Interviewer: The target is a bacterial methyltransferase type 11 domain-containing protein, or possibly one domain of it: MSHLDAIRSDEGYAEILANWDQTFYARFTDALRPAKGGARVLDAGCGVGQVVARLASGGFEAHGVDVSGPNIDKARQFSDRCRLYDGRHLPYPDDYFASVGALNVLEHVEEPEDFILELARVTEPGGRVVISSPNFYRVLGFRDYHPRMRGLATKWRNWMRLRDKRRQMKNDPASVRFDRMTPIVKEPFTPDDDAIVATNPLEMKFFLERTGCIVETVSCTDRYVAAPVDFLLNATPLRYLMFNAFLVARKKER

The starting binder is a nanobody: QVQLQESGGGLVQPGGSLRLSCAASGRIDSRAYLSWFRQAPGKEREFVATARWSNDVTFYADSVQGRFTVSRDNAKNTVYLQMNSLKPEDTAVYYCAITNSVSGGKLKKYWGQGTQVTVSS

Predicted structure:
């Protein structure tokens, strides 16, 4: 079994997720929470079910899906609404959920463009779609843990690639696709070494819009920060240039 | 494997209207995009409009926004371009294209043969 395959099926990885820092999930869980009590919510790529459990305890009908058998085994200790799926087709009808989210999933999906379509498909009109993933096209910043994020030459290439994608979005929008990348196999494993898609907020916004959603928020932070820092980072173009991608969109009414 | 045939071009006066049709032979993937491009003499081909086959999401070039409308008839495997308030600058050969996703993030694009639109007094 390759190192990458072992990570996806590893019981140890499921245990690591079970003990993950709880503040990591807070912003995502808050963004998923619908206004109407009892509403149906989906966490696509639910891991060991921590977000599903929080939403269920808040009185919502929370569902989760994941590709990892060990993850679902742990999740089902606390919820019957977590299930294994194929990583492609969400096993739900059209327009079924008031809110649908995917946290750190898109960068691992073989067909990310189709996956965003599936998230929108299962979301009801007027419902919410929340996606968050790393920004692999960082141009500014620090704490760059991946080769696609760090170094002056890399940041210059990222700037040029973002310009090319903006031109493509204008001149041939049907041809826009996320860049694919080869997973890094090394010891020791570093976060997102196993990513296969170069996610970024510019294209995530583009694809959400092309599914019939209105993107209401684009943020580069995955946690709550002090208001002046929040404004500097997230009310300016810096949100496309550094850190992460956190997007909240709403599916258009019929 | 998919063949496209445009029709509906012709000569029209400034301010006039035309409706172009693009009929596809073969199966269109529900997630495909159907696009219109145009090429004026001596110029490069430029994007005009696109629509996703499975829903009403559309996108237009700035130069045609508000004047052109894309629509489709899935039963007839046909997409339409309604062109209103035509200007001499809209004179071009108009091409229909289908862009399909194939595995691994790759694309396959199919082109029609084009139809002439001439806007002249």
């Amino acid at each position: 079994m390759s190192h990458l395959d072992a990570i996806r099926s590893d019981e140890g990885y499921a245990e690591i997720l079970a003990n993950w820092d709880q503040t990591f999930y807070a912003r995502f869980t808050d963004a998923l929470r619908p206004a109407k009590g009892g509403a149906r919510v989906l966490d696509a790529g639910c891991g060991v079910g921590q977000v599903v459990a929080r939403l269920a305890s808040g009185g919502f009908e929370a569902h989760g899906v994941d590709v990892s058998g060990p993850n679902i085994d742990k999740a089902r200790q606390f919820s019957d609404r977590c299930r294994l799926y194929d990583g492609r087709h969400l096993p739900y009808p059209d327009d079924y959920f008031a809110s649908v989210g995917a946290l750190n999933v898109l960068e691992h999906v073989e067909e990310p463009e189709d996956f965003i379509l599936e998230l929108a498909r299962v979301t009801e009109p007027g419902g919410r779609v929340v996606i968050s993933s790393p920004n692999f096209y960082r141009v500014l910043g620090f704490r760059d843990y991946h080769p696609r994020m760090r170094g002056l030459a890399t940041k210059w290439r990222n700037w040029m690639r973002l310009r090319d994608k903006r031109r493509q979005m204008k001149n041939d929008p049907a041809s826009v696709r996320f860049d694919r990348m080869t997973p890094i196999v090394k010891e020791p494993f570093t976060p997102d070494d196993d990513a296969i898609v170069a996610t970024n907020p510019l294209e995530m916004k583009f694809f959400l819009e092309r599914t019939g959603c209105i993107v209401e928020t684009v943020s580069c932070t995955d946690r709550y920060v002090a208001a002046p820092v929040d404004f500097l980072l997230n009310a300016t173009p810096l949100r496309y240039l550094m850190f992460n991608a956190f997007l909240v969109a709403r599916k258009k009414e019929r | 494997q998919v063949q496209l045939q445009e029709s509906g071009g012709g000569l029209v006066q400034p301010g006039g209207s035309l409706r172009l049709s693009c009929a596809a032979s073969g199966r269109i993937d529900s997630r495909a995009y159907l696009s219109w491009f145009r090429q004026a003499p001596g110029k490069e081909r430029e994007f005009v409009a696109t629509a996703r086959w499975s829903n009403d999401v559309t996108f237009y070039a700035d130069s045609v926004q508000g004047r052109f409308t894309v629509s489709r008839d899935n039963a007839k495997n046909t997409v339409y371009l309604q062109m209103n308030s035509l200007k001499p600058e809209d004179t071009a050969v108009y091409y229909c294209a289908i862009t399909n996703s194939v595995s691994g993030g790759k694309l396959k694009k199919y082109w029609g043969q084009g139809t002439q639109v001439t806007v002249s007094s």

What does the site look like?

Designer: It is mostly helical. With both chains numbered sequentially, the target offers nonpolar surface at Leu117, Pro173, Ala174 and Phe206, among charged residues such as Asp114, Asp172, Arg177 and Arg210. Every structure and outcome here is inferred by computation, not measured.

Interviewer: Each step modifies the incumbent, the best design so far. What about leucine in place of the binder's Gly105, a CDR3 residue grazing target Glu111, Arg177 and Arg180?

Designer: Binding is predicted to weaken. The variant has no reliable pose, so any reason is tentative, but a greasy side chain may suit those charged neighbours poorly.

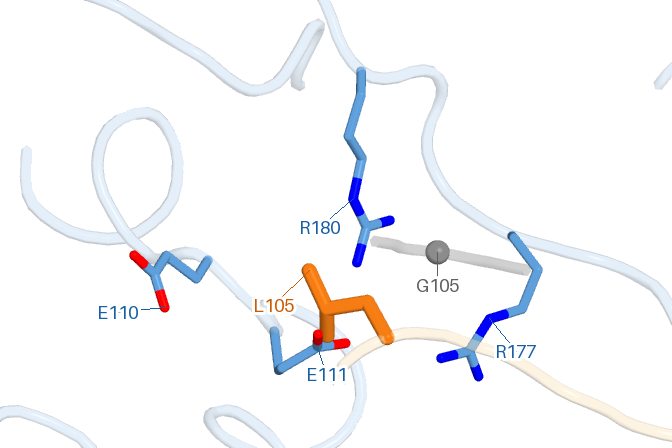
Leucine replacing Gly105, overlaid on the earlier pose near target Glu111, Arg177 and Arg180, with old side chains gray, new ones orange and target residues blue. Each close-up shows one of several predicted models, with close polar atoms joined by dashes; some don't hold up in repeat predictions, and the text doesn't count them.

Interviewer: And aspartate in place of CDR2's Val57, which rests against target Arg210 and Thr211?

Designer: That design is far less likely to bind, by the model. Its placement is also uncertain. Perhaps burying a charge costs more than the nearby arginine repays.

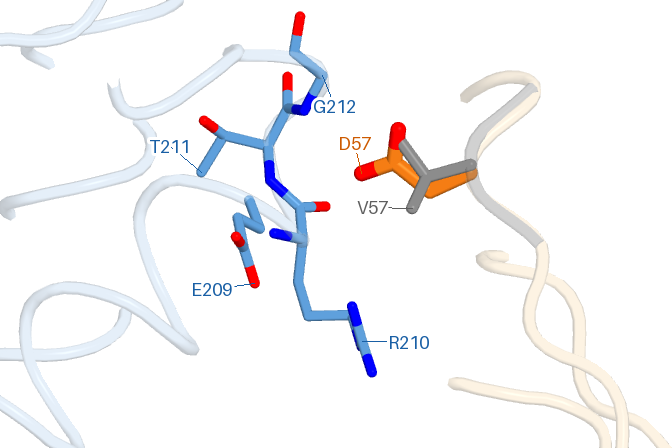
Aspartate replacing Val57, overlaid on the earlier pose near target Arg210 and Thr211.

Interviewer: In CDR3, take aspartate in place of Asn100, which has no steady contact, with serine in place of Gly104, which brushes target Glu111 and Arg180.

Designer: Predicted binding hardly changes, so the incumbent stays. Asp100 finds no lasting partner. Ser104 hydrogen-bonds to target Arg180 and the Glu110 backbone, and binder Arg52 gains a salt bridge to target Asp114. Such bonds may merely replace bonds to water.

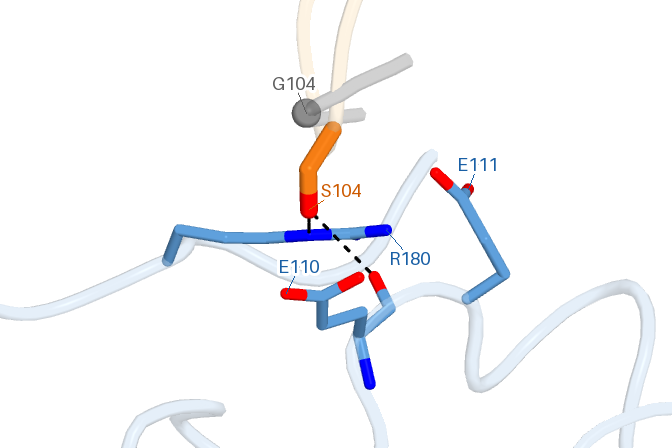
Serine replacing Gly104, with target Glu110, Glu111 and Arg180.

Interviewer: What about isoleucine in place of Arg52, which lies against target Leu117?

Designer: The modelled interaction gets stronger, and this becomes the incumbent. Ile52 packs against target Arg210, though binder Lys109 loses its hydrogen bond to target Ser175. Isoleucine plausibly suits arginine's hydrocarbon stem while removing a positive charge from its vicinity.

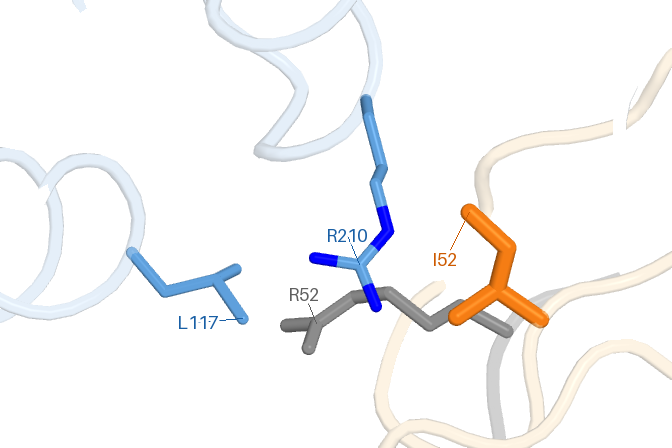
Isoleucine replacing Arg52, with target Leu117 and Arg210.

Interviewer: Also in CDR2, Phe59 now touches target Pro173 and Phe206. What does tryptophan in its place do?

Designer: It is predicted to strengthen binding and is carried forward. Trp59 keeps those partners and also reaches Arg210, so the larger ring probably covers the patch more fully.

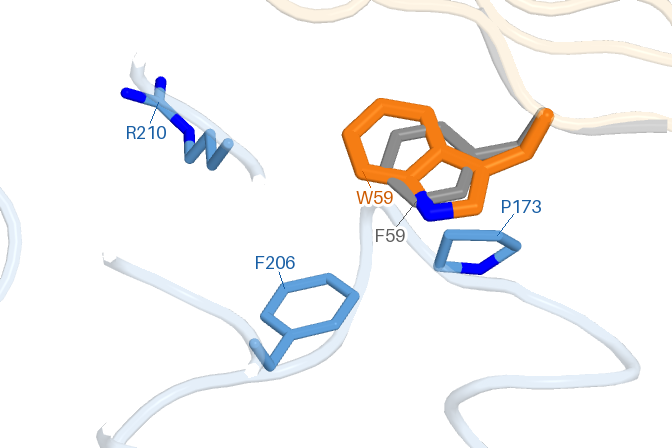
Tryptophan replacing Phe59, with target Pro173, Phe206 and Arg210.

Interviewer: And glutamine in place of Asn100, still without a steady partner?

Designer: The design is predicted to bind much more weakly. Gln100 makes no lasting contact either, and binder Leu107 loses its packing against target Ser175. The contacts don't explain so large a drop.

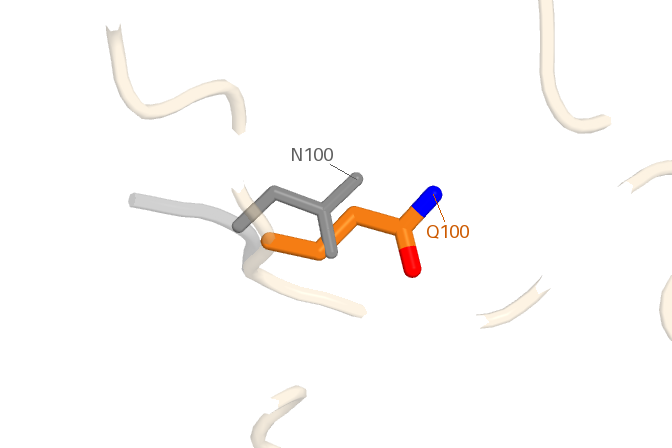
Glutamine replacing Asn100, with no target residue close enough to draw.

Interviewer: Consider tyrosine in place of Leu107, which lies on target Ser175 and Arg177, plus arginine in place of Lys109, which forms a salt bridge with target Asp172.

Designer: This CDR3 pair is far more likely to bind, by the model, and both replacements join the incumbent. Each keeps the same partners, while the backbones of binder Arg31 and Gly105 lose hydrogen bonds to target Arg210 and Arg177, respectively. A ring may lie better against arginine, and arginine may grip aspartate better, but neither replacement can be credited alone.

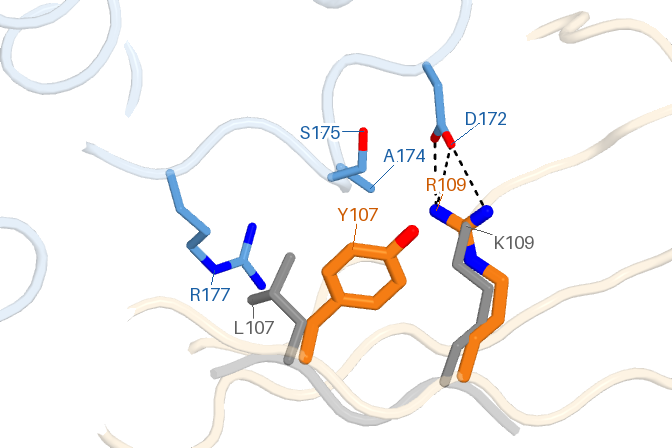
Tyrosine replacing Leu107 and arginine replacing Lys109, with target Asp172, Ser175 and Arg177.

Interviewer: What about tryptophan in place of Ser101, which hydrogen-bonds to target Arg177, with asparagine in place of Val102, which skims target Glu111?

Designer: The modelled interaction gets weaker. Trp101 packs against Ser175 and Arg177 and bonds to the Ala174 backbone, while Asn102 still only skims Glu111. Losing the serine's bond may matter, though either replacement could be responsible.

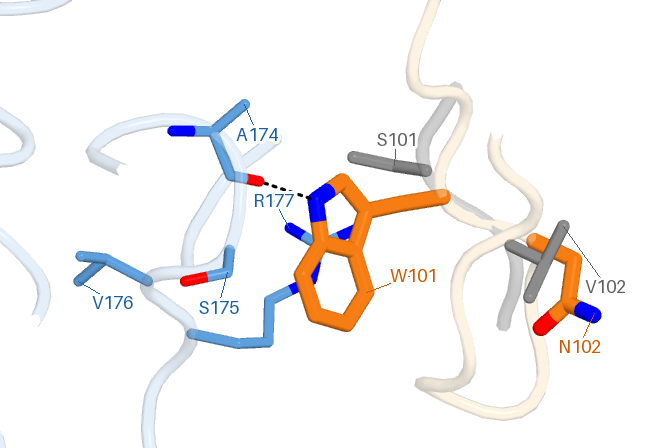
Tryptophan replacing Ser101 and asparagine replacing Val102, with target Ala174, Ser175 and Arg177.

Interviewer: In CDR1, Tyr33 sits against target Ala174 and Arg210. What happens with arginine in its place?

Designer: Predicted binding weakens sharply. Arg33 keeps only Ala174. Binder Val57 picks up target Thr211, but binder Asn55, Trp59 and Asp62 lose their respective contacts with the target's Arg210 backbone, Phe206 and Lys170. A positive charge near Arg210 may unsettle the interface.

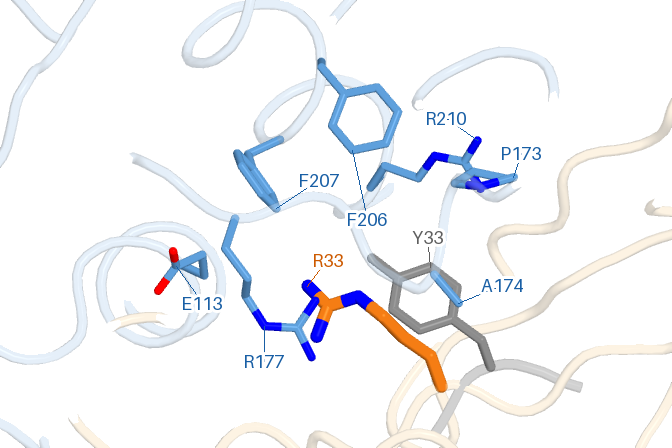
Arginine replacing Tyr33, with target Ala174, Phe206 and Arg210.

Interviewer: Then aspartate in place of Tyr33, with isoleucine in place of CDR3's Thr99, which also touches Ala174?

Designer: That is much less likely to bind, by the model. Asp33 keeps Ala174 and forms a salt bridge with Arg210, Ile99 touches Ala174 and Ser175, and binder Arg31 leaves target Leu117. A buried charge or crowding by isoleucine might outweigh the bridge.

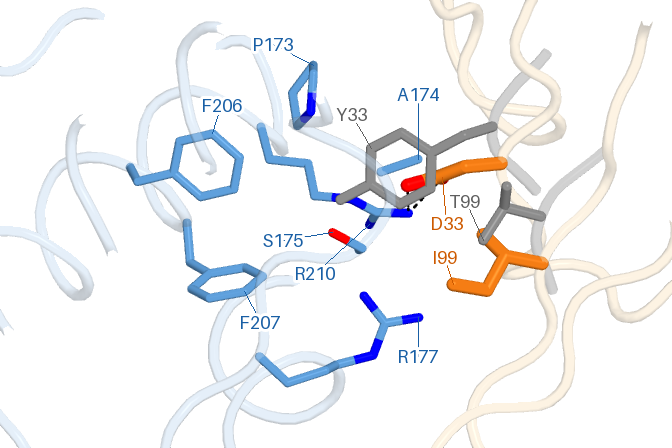
Aspartate replacing Tyr33 and isoleucine replacing Thr99, with target Ala174, Ser175 and Arg210.

Interviewer: And glycine in place of Tyr33, removing the ring that meets Ala174 and Arg210?

Designer: The modelled interaction is about the same, and the incumbent stands. Gly33 only grazes those residues. Binder Arg31 regains its backbone bond to target Arg210, while binder Tyr107 slips off target Arg177. The ring seems dispensable, so the earlier losses here probably reflect what was introduced.

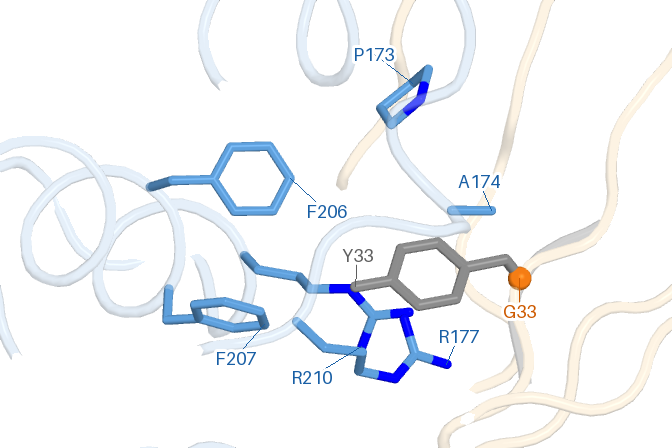
Glycine replacing Tyr33, with target Ala174 and Arg210.

Interviewer: In CDR3, take asparagine in place of Ser103, which brushes target Glu111, and arginine in place of Tyr107, which lies against target Ser175 and Arg177.

Designer: Together they are predicted to weaken binding greatly. Asn103 has no steady contact. Arg107 bonds to the backbone of target Ala174 and Val176 but comes close to target Arg210. Binder Arg31 and Gly105 recover their backbone bonds, while Gly104 loses its own to target Glu111. Repulsion between the arginines is plausible, though not isolated.

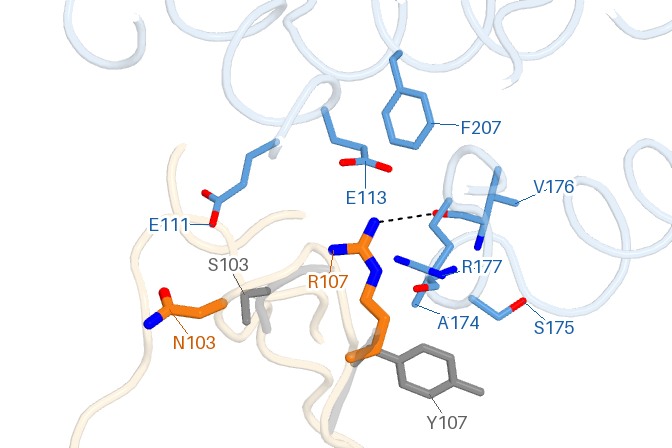
Arginine replacing Tyr107 and asparagine replacing Ser103, with target Glu111, Ala174, Val176 and Arg177.

Interviewer: How about tyrosine in place of Val57, which now rests on target Arg210?

Designer: The design is predicted to bind more weakly. Tyr57 touches both Glu209 and Arg210, but binder Asp62 loses its salt bridge to target Lys170, and binder Tyr107 leaves target Arg177. The bulk may shift the nanobody.

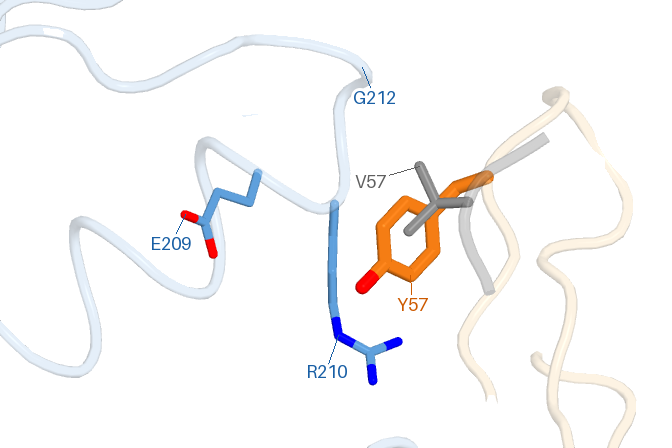
Tyrosine replacing Val57, with target Glu209 and Arg210.

Interviewer: And phenylalanine in place of Tyr33, against target Ala174 and Arg210, with proline in place of Val57, also against Arg210?

Designer: The modelled interaction gets far weaker. Both keep their partners, but binder Arg31 and Tyr107 lose their packing on target Asp114 and Arg177, respectively. Since glycine is tolerated at 33, I suspect proline distorts CDR2, though the pair leaves that unproven.

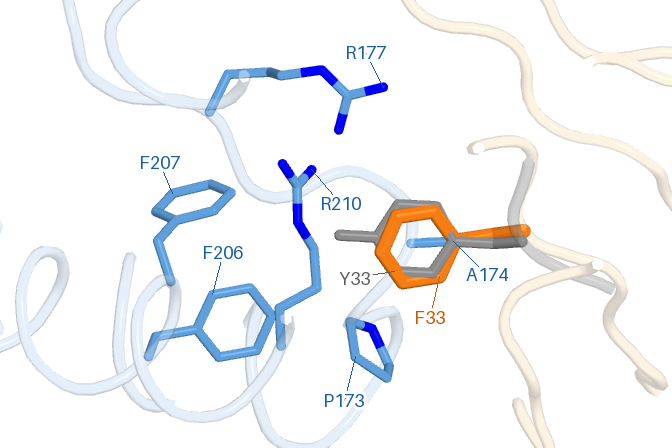
Phenylalanine replacing Tyr33, with target Ala174 and Arg210.

Interviewer: What about arginine in place of Asn100, which now just grazes target Arg177?

Designer: Predicted binding is essentially unchanged, and the incumbent stays. Arg100 likewise only grazes Arg177. Why this position tolerates arginine but not glutamine remains unexplained.

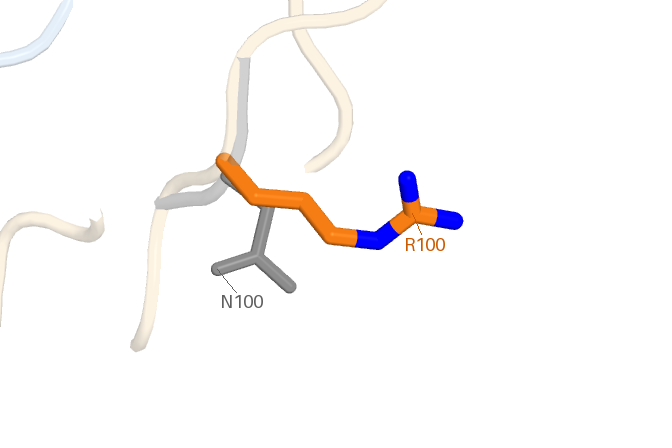
Arginine replacing Asn100, with no target residue close enough to draw.

Interviewer: Which design is best overall?

Designer: The one with Ile52, Trp59, Tyr107 and Arg109. It is far more likely to bind than the start, by the model, and its predicted interface is confident: QVQLQESGGGLVQPGGSLRLSCAASGRIDSRAYLSWFRQAPGKEREFVATAIWSNDVTWYADSVQGRFTVSRDNAKNTVYLQMNSLKPEDTAVYYCAITNSVSGGKYKRYWGQGTQVTVSS

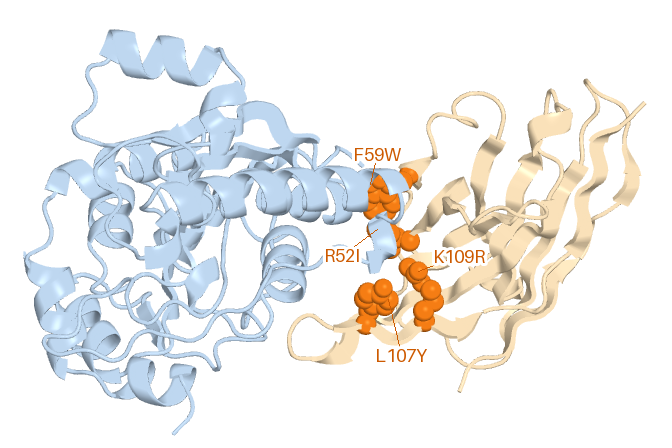
The whole final complex, with the target pale blue, the binder pale orange and side chains differing from the start as orange spheres.

Interviewer: So what does this target want from a binder?

Designer: The predictions favor nonpolar packing around target Arg210: isoleucine at binder position 52, compact valine at 57, and tryptophan at 59, which also covers target Pro173 and Phe206. In CDR3 they favor tyrosine at 107 against target Ser175 and Arg177, together with arginine at 109 facing target Asp172.

Binder Arg31 and Asp62 supply salt bridges to target Asp114 and Lys170, Ser101 hydrogen-bonds to target Arg177, and framework Phe37 and Phe47 cover target Asn171 through Pro173, though none of these is varied alone.

The predictions disfavor arginine at 33, aspartate or tyrosine at 57, glutamine at 100 and leucine at 105. Paired replacements also cast doubt on aspartate at 33, proline at 57 and arginine at 107. Above all, they argue against crowding target Arg210 with charge, and against assuming that an extra hydrogen bond or salt bridge makes a better design.